Q: The target is a lysozyme inhibitor LprI family protein from Photobacterium: MTSTDHLTQTEMNQMASDSYNRSLSKMNEIYSQLMNKLDNDQTEAYGSAQSKWIEYIEAHARSVANMYKGGSIYPLIYYSELETLVFERTARLQSELDELENIGLP

The starting antibody Fv, numbered sequentially along each chain, is: VH: QVQLVQSGAEVKKPGSSVKVSCKASGGSSSIPALSWVRQAPGQGLEWMGGILPIYDFANYAQKFQGRVTITADESTSTAYMELSSLRSEDTAVYYCARGDLSFSTHLRSIFRNFDIWGQGTTVTVSS VL: QSALTQPASVSASPGQSITISCTGTSSDVGRAYPVSWYQQHPGKAPKLLIFDTDERPSGVSHRFSGSKSGNTASLTISGLQAEDEADYYCASYAGSGRSVFGTGTKVTVL

In silico complex, binder last:
Amino acid sequence: MTSTDHLTQTEMNQMASDSYNRSLSKMNEIYSQLMNKLDNDQTEAYGSAQSKWIEYIEAHARSVANMYKGGSIYPLIYYSELETLVFERTARLQSELDELENIGLP
Amino acid sequence: QVQLVQSGAEVKKPGSSVKVSCKASGGSSSIPALSWVRQAPGQGLEWMGGILPIYDFANYAQKFQGRVTITADESTSTAYMELSSLRSEDTAVYYCARGDLSFSTHLRSIFRNFDIWGQGTTVTVSS
Amino acid sequence: QSALTQPASVSASPGQSITISCTGTSSDVGRAYPVSWYQQHPGKAPKLLIFDTDERPSGVSHRFSGSKSGNTASLTISGLQAEDEADYYCASYAGSGRSVFGTGTKVTVL
């Protein structure tokens, strides 16, 4: 059991950032497995899509957090929205990886 | 062992307001998140809003925007929920619940892992 | 904003297994994961039963298990007992510091 007897805003914001980074690492593991199963043309297409997706999630998370611009809660909201989008992307990438591994199944 | 103890039952007239208290006792005074959840007779749980006391940040379900105010007094380890412009549909049991991250790897779990609940406060709105 | 969808009721005889689903709307893509589950007996406050989709708090029976498939989380109760007759709710993060509960499922033990 982790003691959280006295958390500061800075510590809470750092925990949000750390949680996002852990989720991002899990996504990157799945992404790497997917890329290893693709030919060169598919790899280029997926790489382009992933790059544009990263740009999208940063812009979207800023748009949500901007309602709290200048407030100490801004980083918490920003990283929480990023992590939500990473969870969604991870699930999508996993589904696509499963499809490649199961080509021809009913 | 943290406990949440709520104020007693209330009988209110339509158009009035109610303010329910929720005091944390026993253990750490640091509660990352406290939510308010209501349950009308025979109905399901409905999240109303919550507060992150460290940030003095409260947020509310869209349905209750403008009628609910959630506050916290860290010096007394007490949170409050005030619901205004009461009507008969607001008759319900009102619970406070702690968001907990002690057994989760994700900070966002404080918004879904409600591990400690108050005993509930019955609010009856009748003419 | 939108409640998570659960079946209104499920019934089975003692010893059988039941499964309760929890599904988000189309605007909630990915919302069913991770989720928490709550048990509520009449007149009592809810009790946390499952967290992070499939983890049990200490003291919760192994007869309760959680899982996911796509955007749907599931609670399974195996070896159904009379004491399992209760209401069950899922809950999830709803973005922007908000939470949402499922519509609730009444479990009846026949």
């Amino acid at each position: 059991m982790t003691s959280t007897d006295h958390l500061t805003q800075t510590e809470m914001n750092q925990m949000a950032s750390d949680s996002y980074n852990r989720s991002l690492s899990k996504m990157n593991e799945i992404y790497s497995q997917l890329m290893n199963k693709l030919d060169n043309d598919q790899t280029e297409a997926y790489g382009s899509a992933q790059s544009k997706w990263i740009e999208y999630i940063e812009a979207h998370a800023r748009s949500v957090a901007n309602m709290y611009k200048g407030g100490s809660i801004y980083p918490l909201i920003y990283y929480s929205e990023l992590e939500t989008l990473v969870f969604e992307r991870t699930a999508r990438l996993q589904s696509e990886l499963d499809e490649l591994e199961n080509i021809g199944l009913p | 062992q943290v406990q949440l103890v709520q104020s007693g039952a209330e009988v209110k007239k339509p158009g009035s307001s109610v303010k329910v208290s929720c005091k944390a006792s026993g253990g750490s005074s640091s509660i990352p998140a406290l939510s308010w959840v209501r349950q009308a007779p025979g109905q399901g749980l409905e999240w109303m809003g919550g507060i992150l006391p460290i940030y003095d940040f409260a947020n509310y379900a869209q349905k209750f925007q403008g009628r609910v105010t959630i506050t916290a007094d860290e010096s007394t380890s007490t949170a409050y929920m005030e619901l205004s412009s009461l009507r008969s549909e607001d008759t319900a049991v009102y619970y406070c619940a702690r968001g907990d991250l002690s057994f989760s790897t994700h900070l966002r779990s404080i918004f879904r892992n409600f591990d400690i609940w108050g005993q509930g406060t019955t609010v009856t709105v009748s003419s | 904003q939108s409640a998570l969808t659960q079946p209104a009721s499920v019934s089975a005889s003692p010893g059988q297994s039941i499964t309760i689903s929890c599904t988000g709307t189309s605007s909630d893509v990915g919302r069913a994961y991770p989720v928490s589950w709550y048990q509520q007996h009449p007149g009592k406050a809810p009790k946390l039963l499952i967290f992070d989709t499939d983890e049990r708090p200490s003291g919760v029976s192994h007869r309760f298990s959680g899982s996911k498939s796509g955007n749907t989380a599931s609670l399974t109760i195996s070896g159904l007992q009379a004491e399992d007759e209760a209401d069950y709710y899922c809950a999830s993060y709803a973005g922007s510091g908000r939470s949402v509960f499922g519509t609730g499922t009444k479990v009846t033990v026949l």

A: Every structure and binding outcome here is predicted from modeled complexes, not measured.

Q: What does heavy F57Q + light V29H + light Y33I do?

A: Predicted affinity falls sharply, so the starting design remains the current lead. Heavy Phe57 rests against the target's Tyr68 and Ile73, light Tyr33 grazes target Phe87, and light Val29 has no steady partner. Losing aromatic packing may hurt, but the variant cannot be placed reliably and no mutation is isolated.

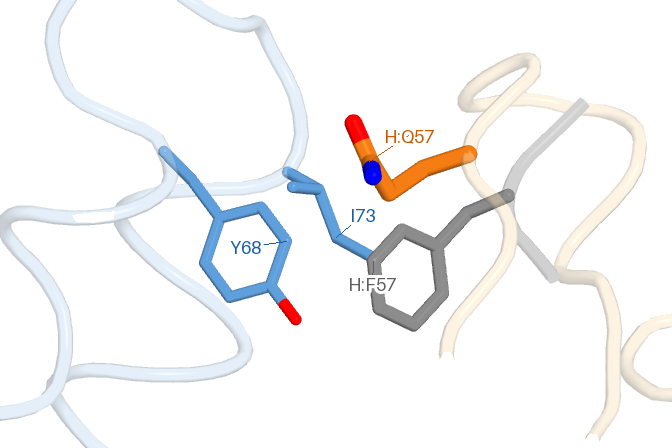
Heavy F57Q near target Tyr68 and Ile73, with the old side chain gray, the new one orange and target residues blue. These views use one predicted model apiece and draw its polar contacts as dashes; only those that persist from model to model count as bonds in the text.

Q: And heavy Y55W?

A: It is a poorer predicted binder, with no dependable pose. In CDR-H2, heavy Tyr55 nestles among the target's Met12, Ser72, Ile73 and Leu76 and hydrogen-bonds to Asn13 and the Gln9 backbone. Tryptophan is bulkier and lacks the hydroxyl, so it probably fits less well.

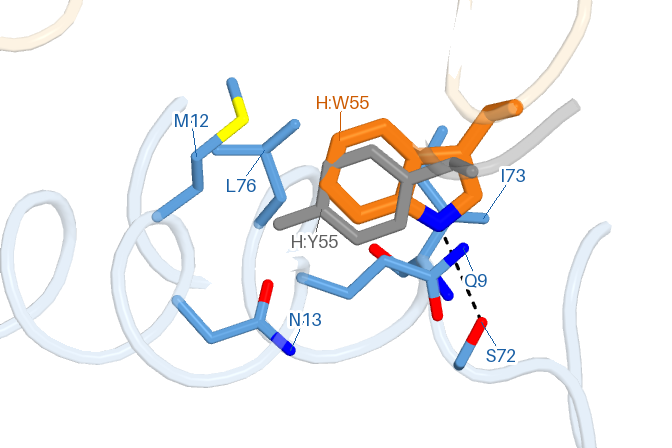
Heavy Y55W among target Gln9, Met12, Asn13, Ile73 and Leu76.

Q: What about heavy R108K, in CDR-H3?

A: Predicted affinity is essentially unchanged, and arginine stays. Lysine preserves the salt bridge to target Glu83 and adds hydrogen bonds to Thr84 and the Ser80 backbone, without evident benefit.

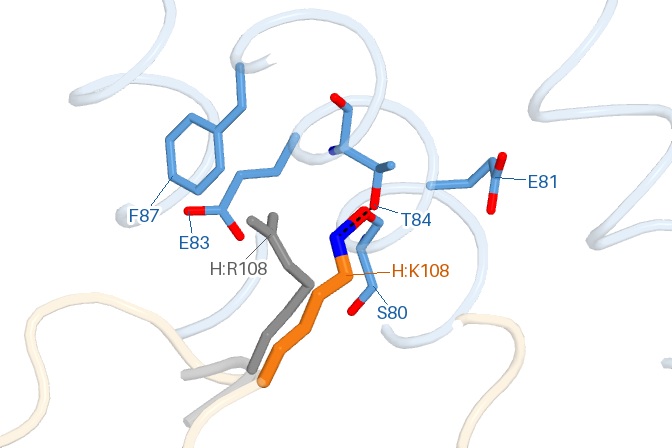
Heavy R108K beside target Ser80, Glu83 and Thr84.

Q: How does heavy L101Q fare?

A: It is computed to be unfavorable. Heavy Leu101 lies against target Met15, a nonpolar partner that likely suits a polar amide less, though the variant's placement is uncertain.

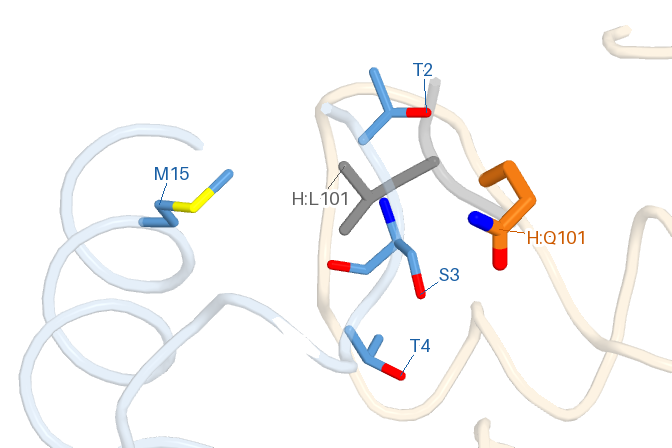
Heavy L101Q near target Thr4 and Met15.

Q: What comes of heavy L107F + light G97I?

A: Predicted affinity rises, making this the current lead. Like the leucine, heavy Phe107 contacts the target's Met12, Met15, Ala16 and Leu76, and its backbone now bonds to Ser19. Light Ile97 packs against target Ile77, which glycine only brushed. Fuller nonpolar packing from either mutation may outweigh the hydrogen bonds lost elsewhere to target Glu81 and Glu83.

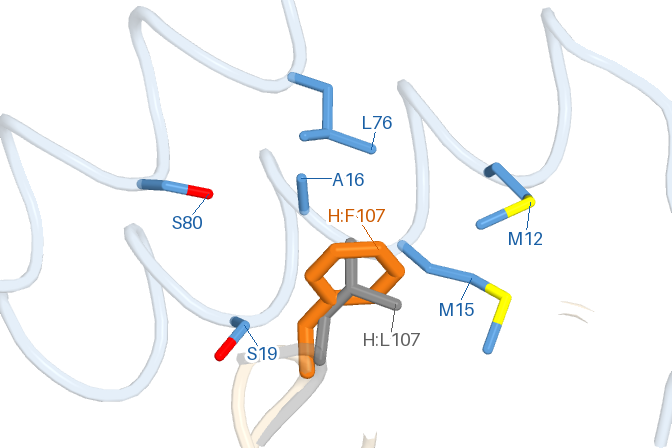
Heavy L107F among target Met12, Met15, Ala16, Ser19 and Leu76.

Q: What does heavy R108S do?

A: The variant is expected to be a stronger binder and becomes the current lead. Arginine's salt bridge to target Glu83 and hydrogen bond to Thr84 vanish, and serine hardly reaches Glu83. These contacts do not explain the gain, but the salt bridge appears dispensable.

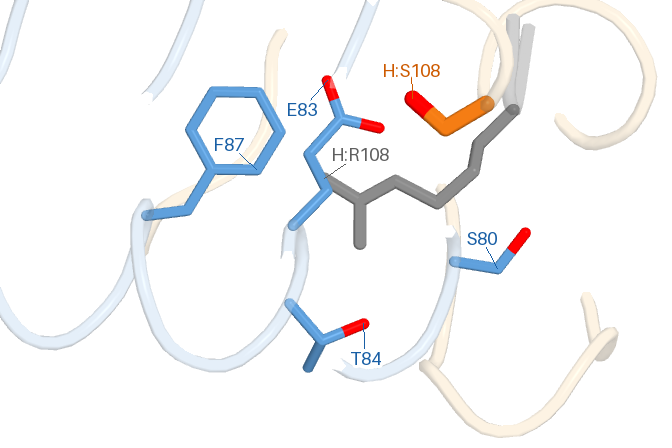
Heavy R108S beside target Glu83 and Thr84.

Q: And heavy S28P + heavy D100L + light V29Y?

A: The combination is computed to be favorable and is carried forward. Heavy Pro28 sits against target Asp5, which serine only skimmed, and light Tyr29 reaches target Glu88, where valine had no steady contact. Heavy Leu100 gives up aspartate's faint touch on target Thr4. Heavy Phe103 and Phe107 also gain backbone bonds to target Arg22 and Glu83, respectively. The credit cannot be divided.

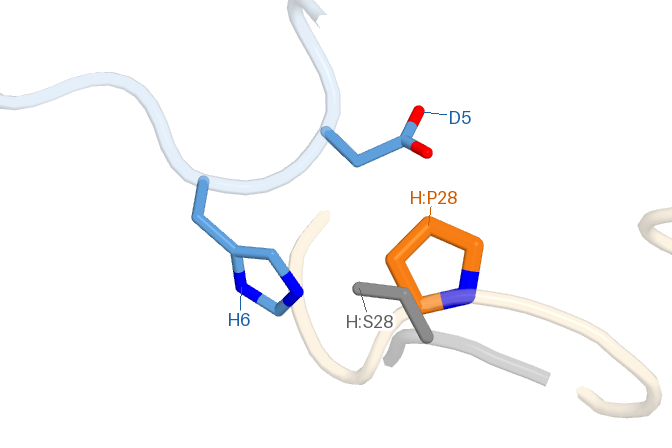
Heavy S28P near target Asp5 and His6.

Q: What about heavy F103L + light I97L?

A: This is a poorer predicted binder than the current lead. Heavy Leu103 retains target Met15 but loses the ring's contacts with Thr2 and Thr4, along with the backbone bond to Arg22. Light position 97 meets target Ile77 either way. The thinner CDR-H3 contact may contribute.

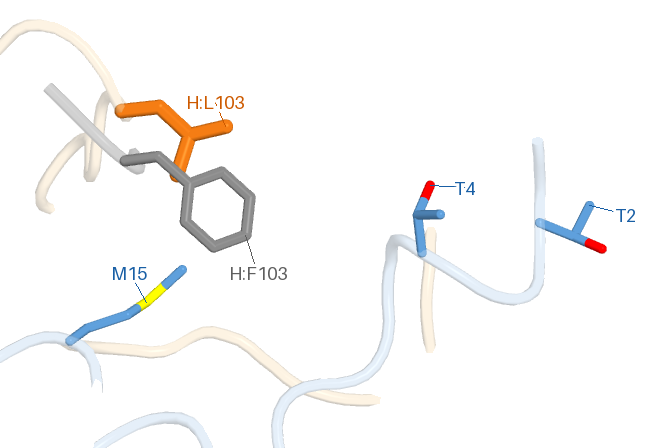
Heavy F103L near target Thr2, Thr4 and Met15.

Q: How about heavy P28S + heavy F103L + heavy S108P + light I97L?

A: Predicted affinity falls, and the current lead stands. Heavy Ser28 gains a bond to the backbone of target Asp5 and light Leu97 keeps target Ile77, but heavy Leu103 loses steady contact. In the current lead's model, heavy Ser108 hydrogen-bonds to target Glu83 through both side chain and backbone. Proline, lacking a hydroxyl and an amide hydrogen, loses those bonds, which may matter.

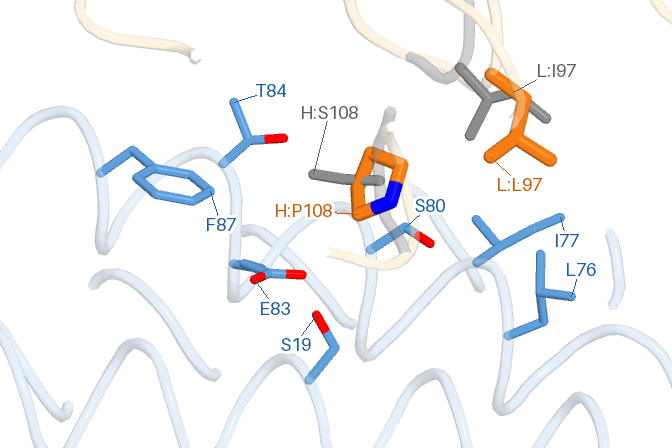
Heavy S108P and light I97L near target Ile77, Ser80 and Glu83.

Q: What happens with heavy F57S + heavy S108G?

A: The variant is expected to be a much weaker binder, and its pose is unresolved. Heavy Ser57 has no ring to cover the target's Tyr68, Ile73 and Ile77, and heavy Gly108 has no hydroxyl for target Glu83. Either loss could be responsible.

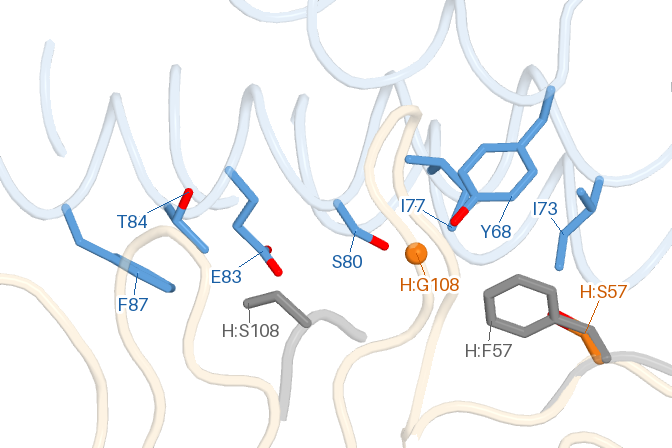
Heavy S108G and F57S, overlaid on the earlier pose, near target Tyr68, Ile73, Ile77 and Glu83.

Q: And heavy P28S + heavy F103L + light I97L + light S99A?

A: Predicted affinity rises, and all four mutations enter the current lead. Heavy Ser28 hydrogen-bonds to target Asp5, and heavy Leu103 sheds the ring's packing but keeps the backbone bond to target Arg22. Light Leu97 only grazes target Leu76 and Ile77, while light position 99 has no steady partner before or after. Compared with the earlier four-mutation trial, this one keeps heavy Ser108 and adds light Ala99, and either could account for the difference.

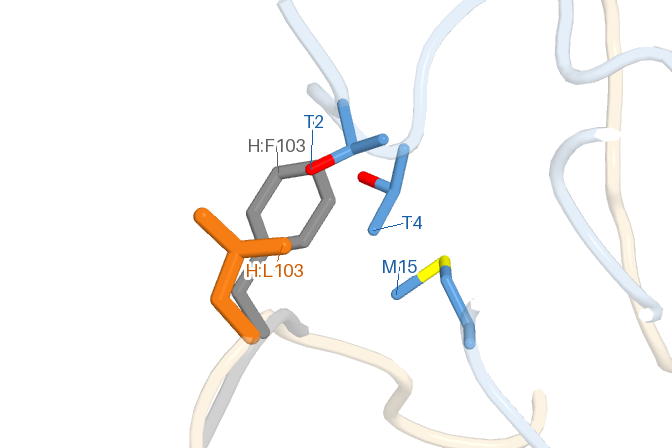
Heavy F103L near target Thr2, Thr4 and Met15.

Q: What about heavy F57P + heavy L101F + heavy I110N + light Y29K?

A: This is computed to be strongly unfavorable, with no trustworthy pose. It replaces heavy Phe57 over target Tyr68 and Ile73, heavy Leu101 against target Thr4 and Met15, heavy Ile110 at the edge of target Met12, and light Tyr29 against target Glu88 and Arg92. With so much packing altered, the cause is unclear.

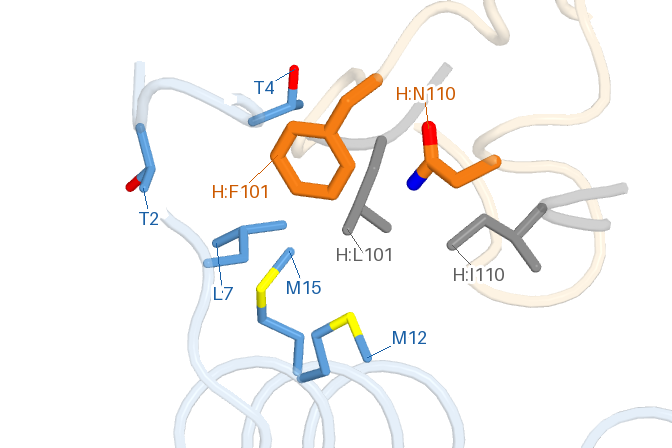
Heavy L101F and I110N near target Thr4, Met12 and Met15.

Q: How does heavy I54Q + heavy Y55N + heavy T105E fare?

A: It is a far poorer predicted binder, and the pose shifts. Heavy Gln54 loses isoleucine's hold on the target's Thr8, Gln9 and Met12, and heavy Asn55 retains only target Gln9 and Ile73 from tyrosine's broad footprint. Heavy Glu105 preserves the backbone bonds to target Ser19 and Arg22, so the lost CDR-H2 packing seems the likelier cause.

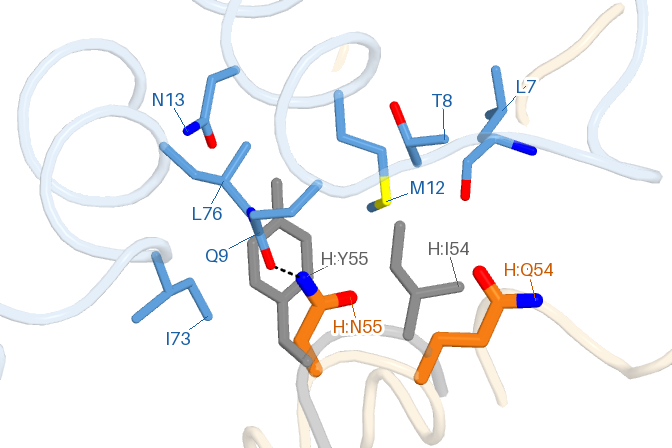
Heavy Y55N and I54Q near target Gln9, Met12, Asn13 and Ile73.

Q: What does heavy S102P do?

A: Predicted affinity falls steeply. Serine only brushes target Thr4 and Met15. Proline settles against Met15, but heavy Leu101 loses that contact and heavy Leu103 loses its bond to target Arg22, suggesting a distorted CDR-H3.

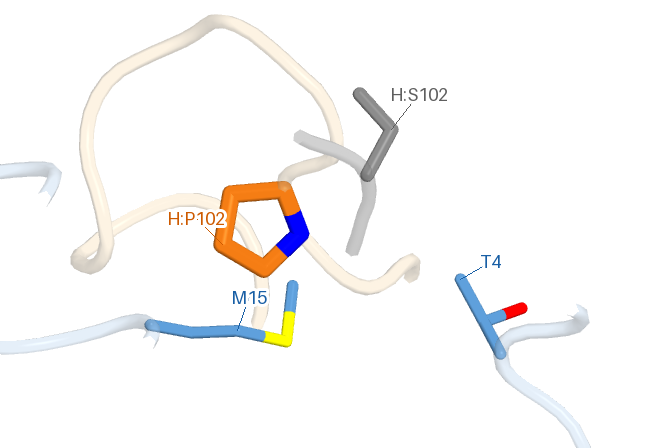
Heavy S102P beside target Thr4 and Met15.

Q: And heavy L103R + heavy T105S + heavy S108P + light Y29V?

A: The variant is expected to be a weaker binder. Heavy Arg103 gains contact with target Met15, but heavy Ser105 loses the backbone bond to target Ser19, heavy Pro108 forms no bonds to target Glu83, and light Val29 lets go of target Glu88 and Arg92. Any of these losses may contribute.

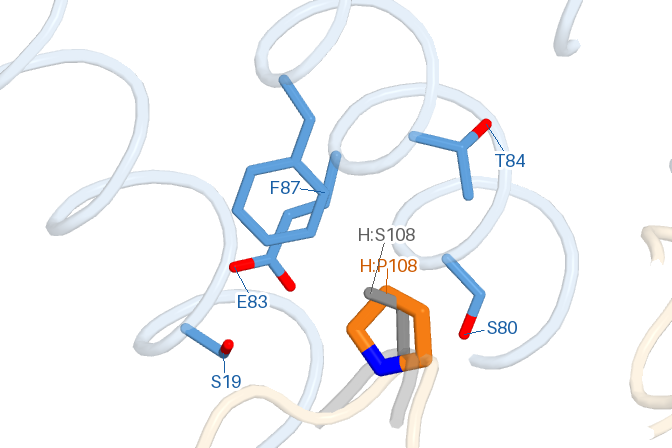
Heavy S108P near target Ser80 and Glu83.

Q: What about heavy S102F?

A: It is computed to be highly unfavorable. The ring merely skims target Met1 and Thr2 instead of Thr4 and Met15, while CDR-H3 loses backbone bonds to target Ser19, Arg22 and Glu83. Together with the proline result, this suggests the loop's shape depends on a small, unconstrained residue here.

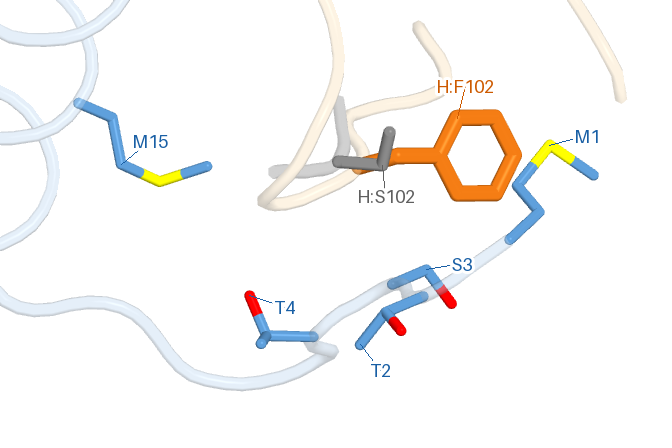
Heavy S102F near target Met1, Thr2, Thr4 and Met15.

Q: What comes of heavy L103F + heavy F107L + heavy S108R?

A: Predicted affinity falls a long way. Heavy Phe103 trades the bond to target Arg22 for contact with Met1. Heavy Leu107 loses target Met12 and Met15 and its backbone bonds to Ser19 and Glu83. Heavy Arg108 restores the salt bridge to target Glu83, which apparently cannot compensate.

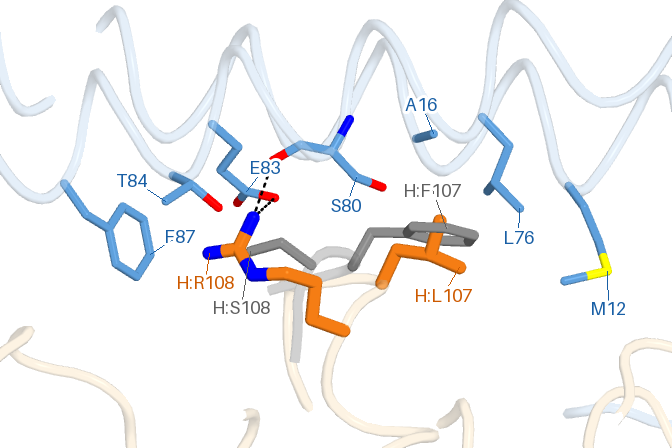
Heavy F107L and S108R near target Met12, Ala16, Leu76 and Glu83.

Q: Which design is best overall?

A: The current lead, a far better predicted binder than the start, with a confidently modeled interface. It carries heavy D100L + F103L + L107F + R108S and light V29Y + G97L + S99A: VH: QVQLVQSGAEVKKPGSSVKVSCKASGGSSSIPALSWVRQAPGQGLEWMGGILPIYDFANYAQKFQGRVTITADESTSTAYMELSSLRSEDTAVYYCARGLLSLSTHFSSIFRNFDIWGQGTTVTVSS VL: QSALTQPASVSASPGQSITISCTGTSSDYGRAYPVSWYQQHPGKAPKLLIFDTDERPSGVSHRFSGSKSGNTASLTISGLQAEDEADYYCASYAGSLRAVFGTGTKVTVL

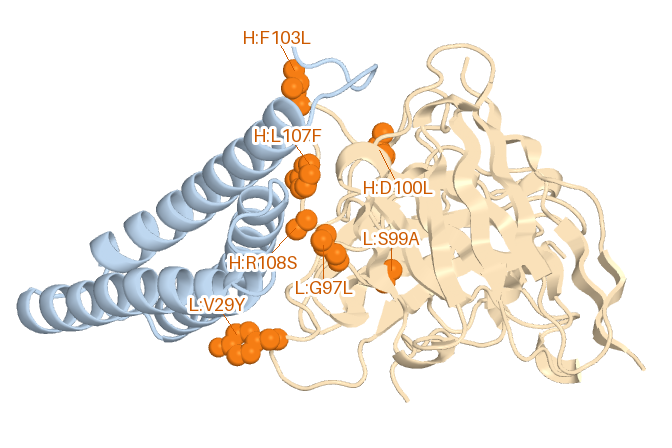
The final complex, with the target pale blue, the binder pale orange and side chains that differ from the start as orange spheres.

Q: What does this target want from a binder?

A: The predictions favor nonpolar and aromatic cover for its helices: heavy Ile54, Tyr55 and Phe107 around target Met12, heavy Leu101 on target Met15, and heavy Phe57 over target Tyr68 and Ile73. Light Tyr29 and Tyr33 extend that cover around target Phe87 and Glu88. Only Tyr55 and Leu101 among these are tested singly.

They also favor a CDR-H3 whose backbone bonds to target Ser19, Arg22 and Glu83, with serine at heavy 102 and serine rather than arginine at heavy 108. They disfavor tryptophan at heavy 55, glutamine at heavy 101, and proline or phenylalanine at heavy 102. Less certainly, since other mutations come along, they argue against removing the heavy Phe57 ring, making heavy 54 and 55 polar, or placing proline at heavy 108.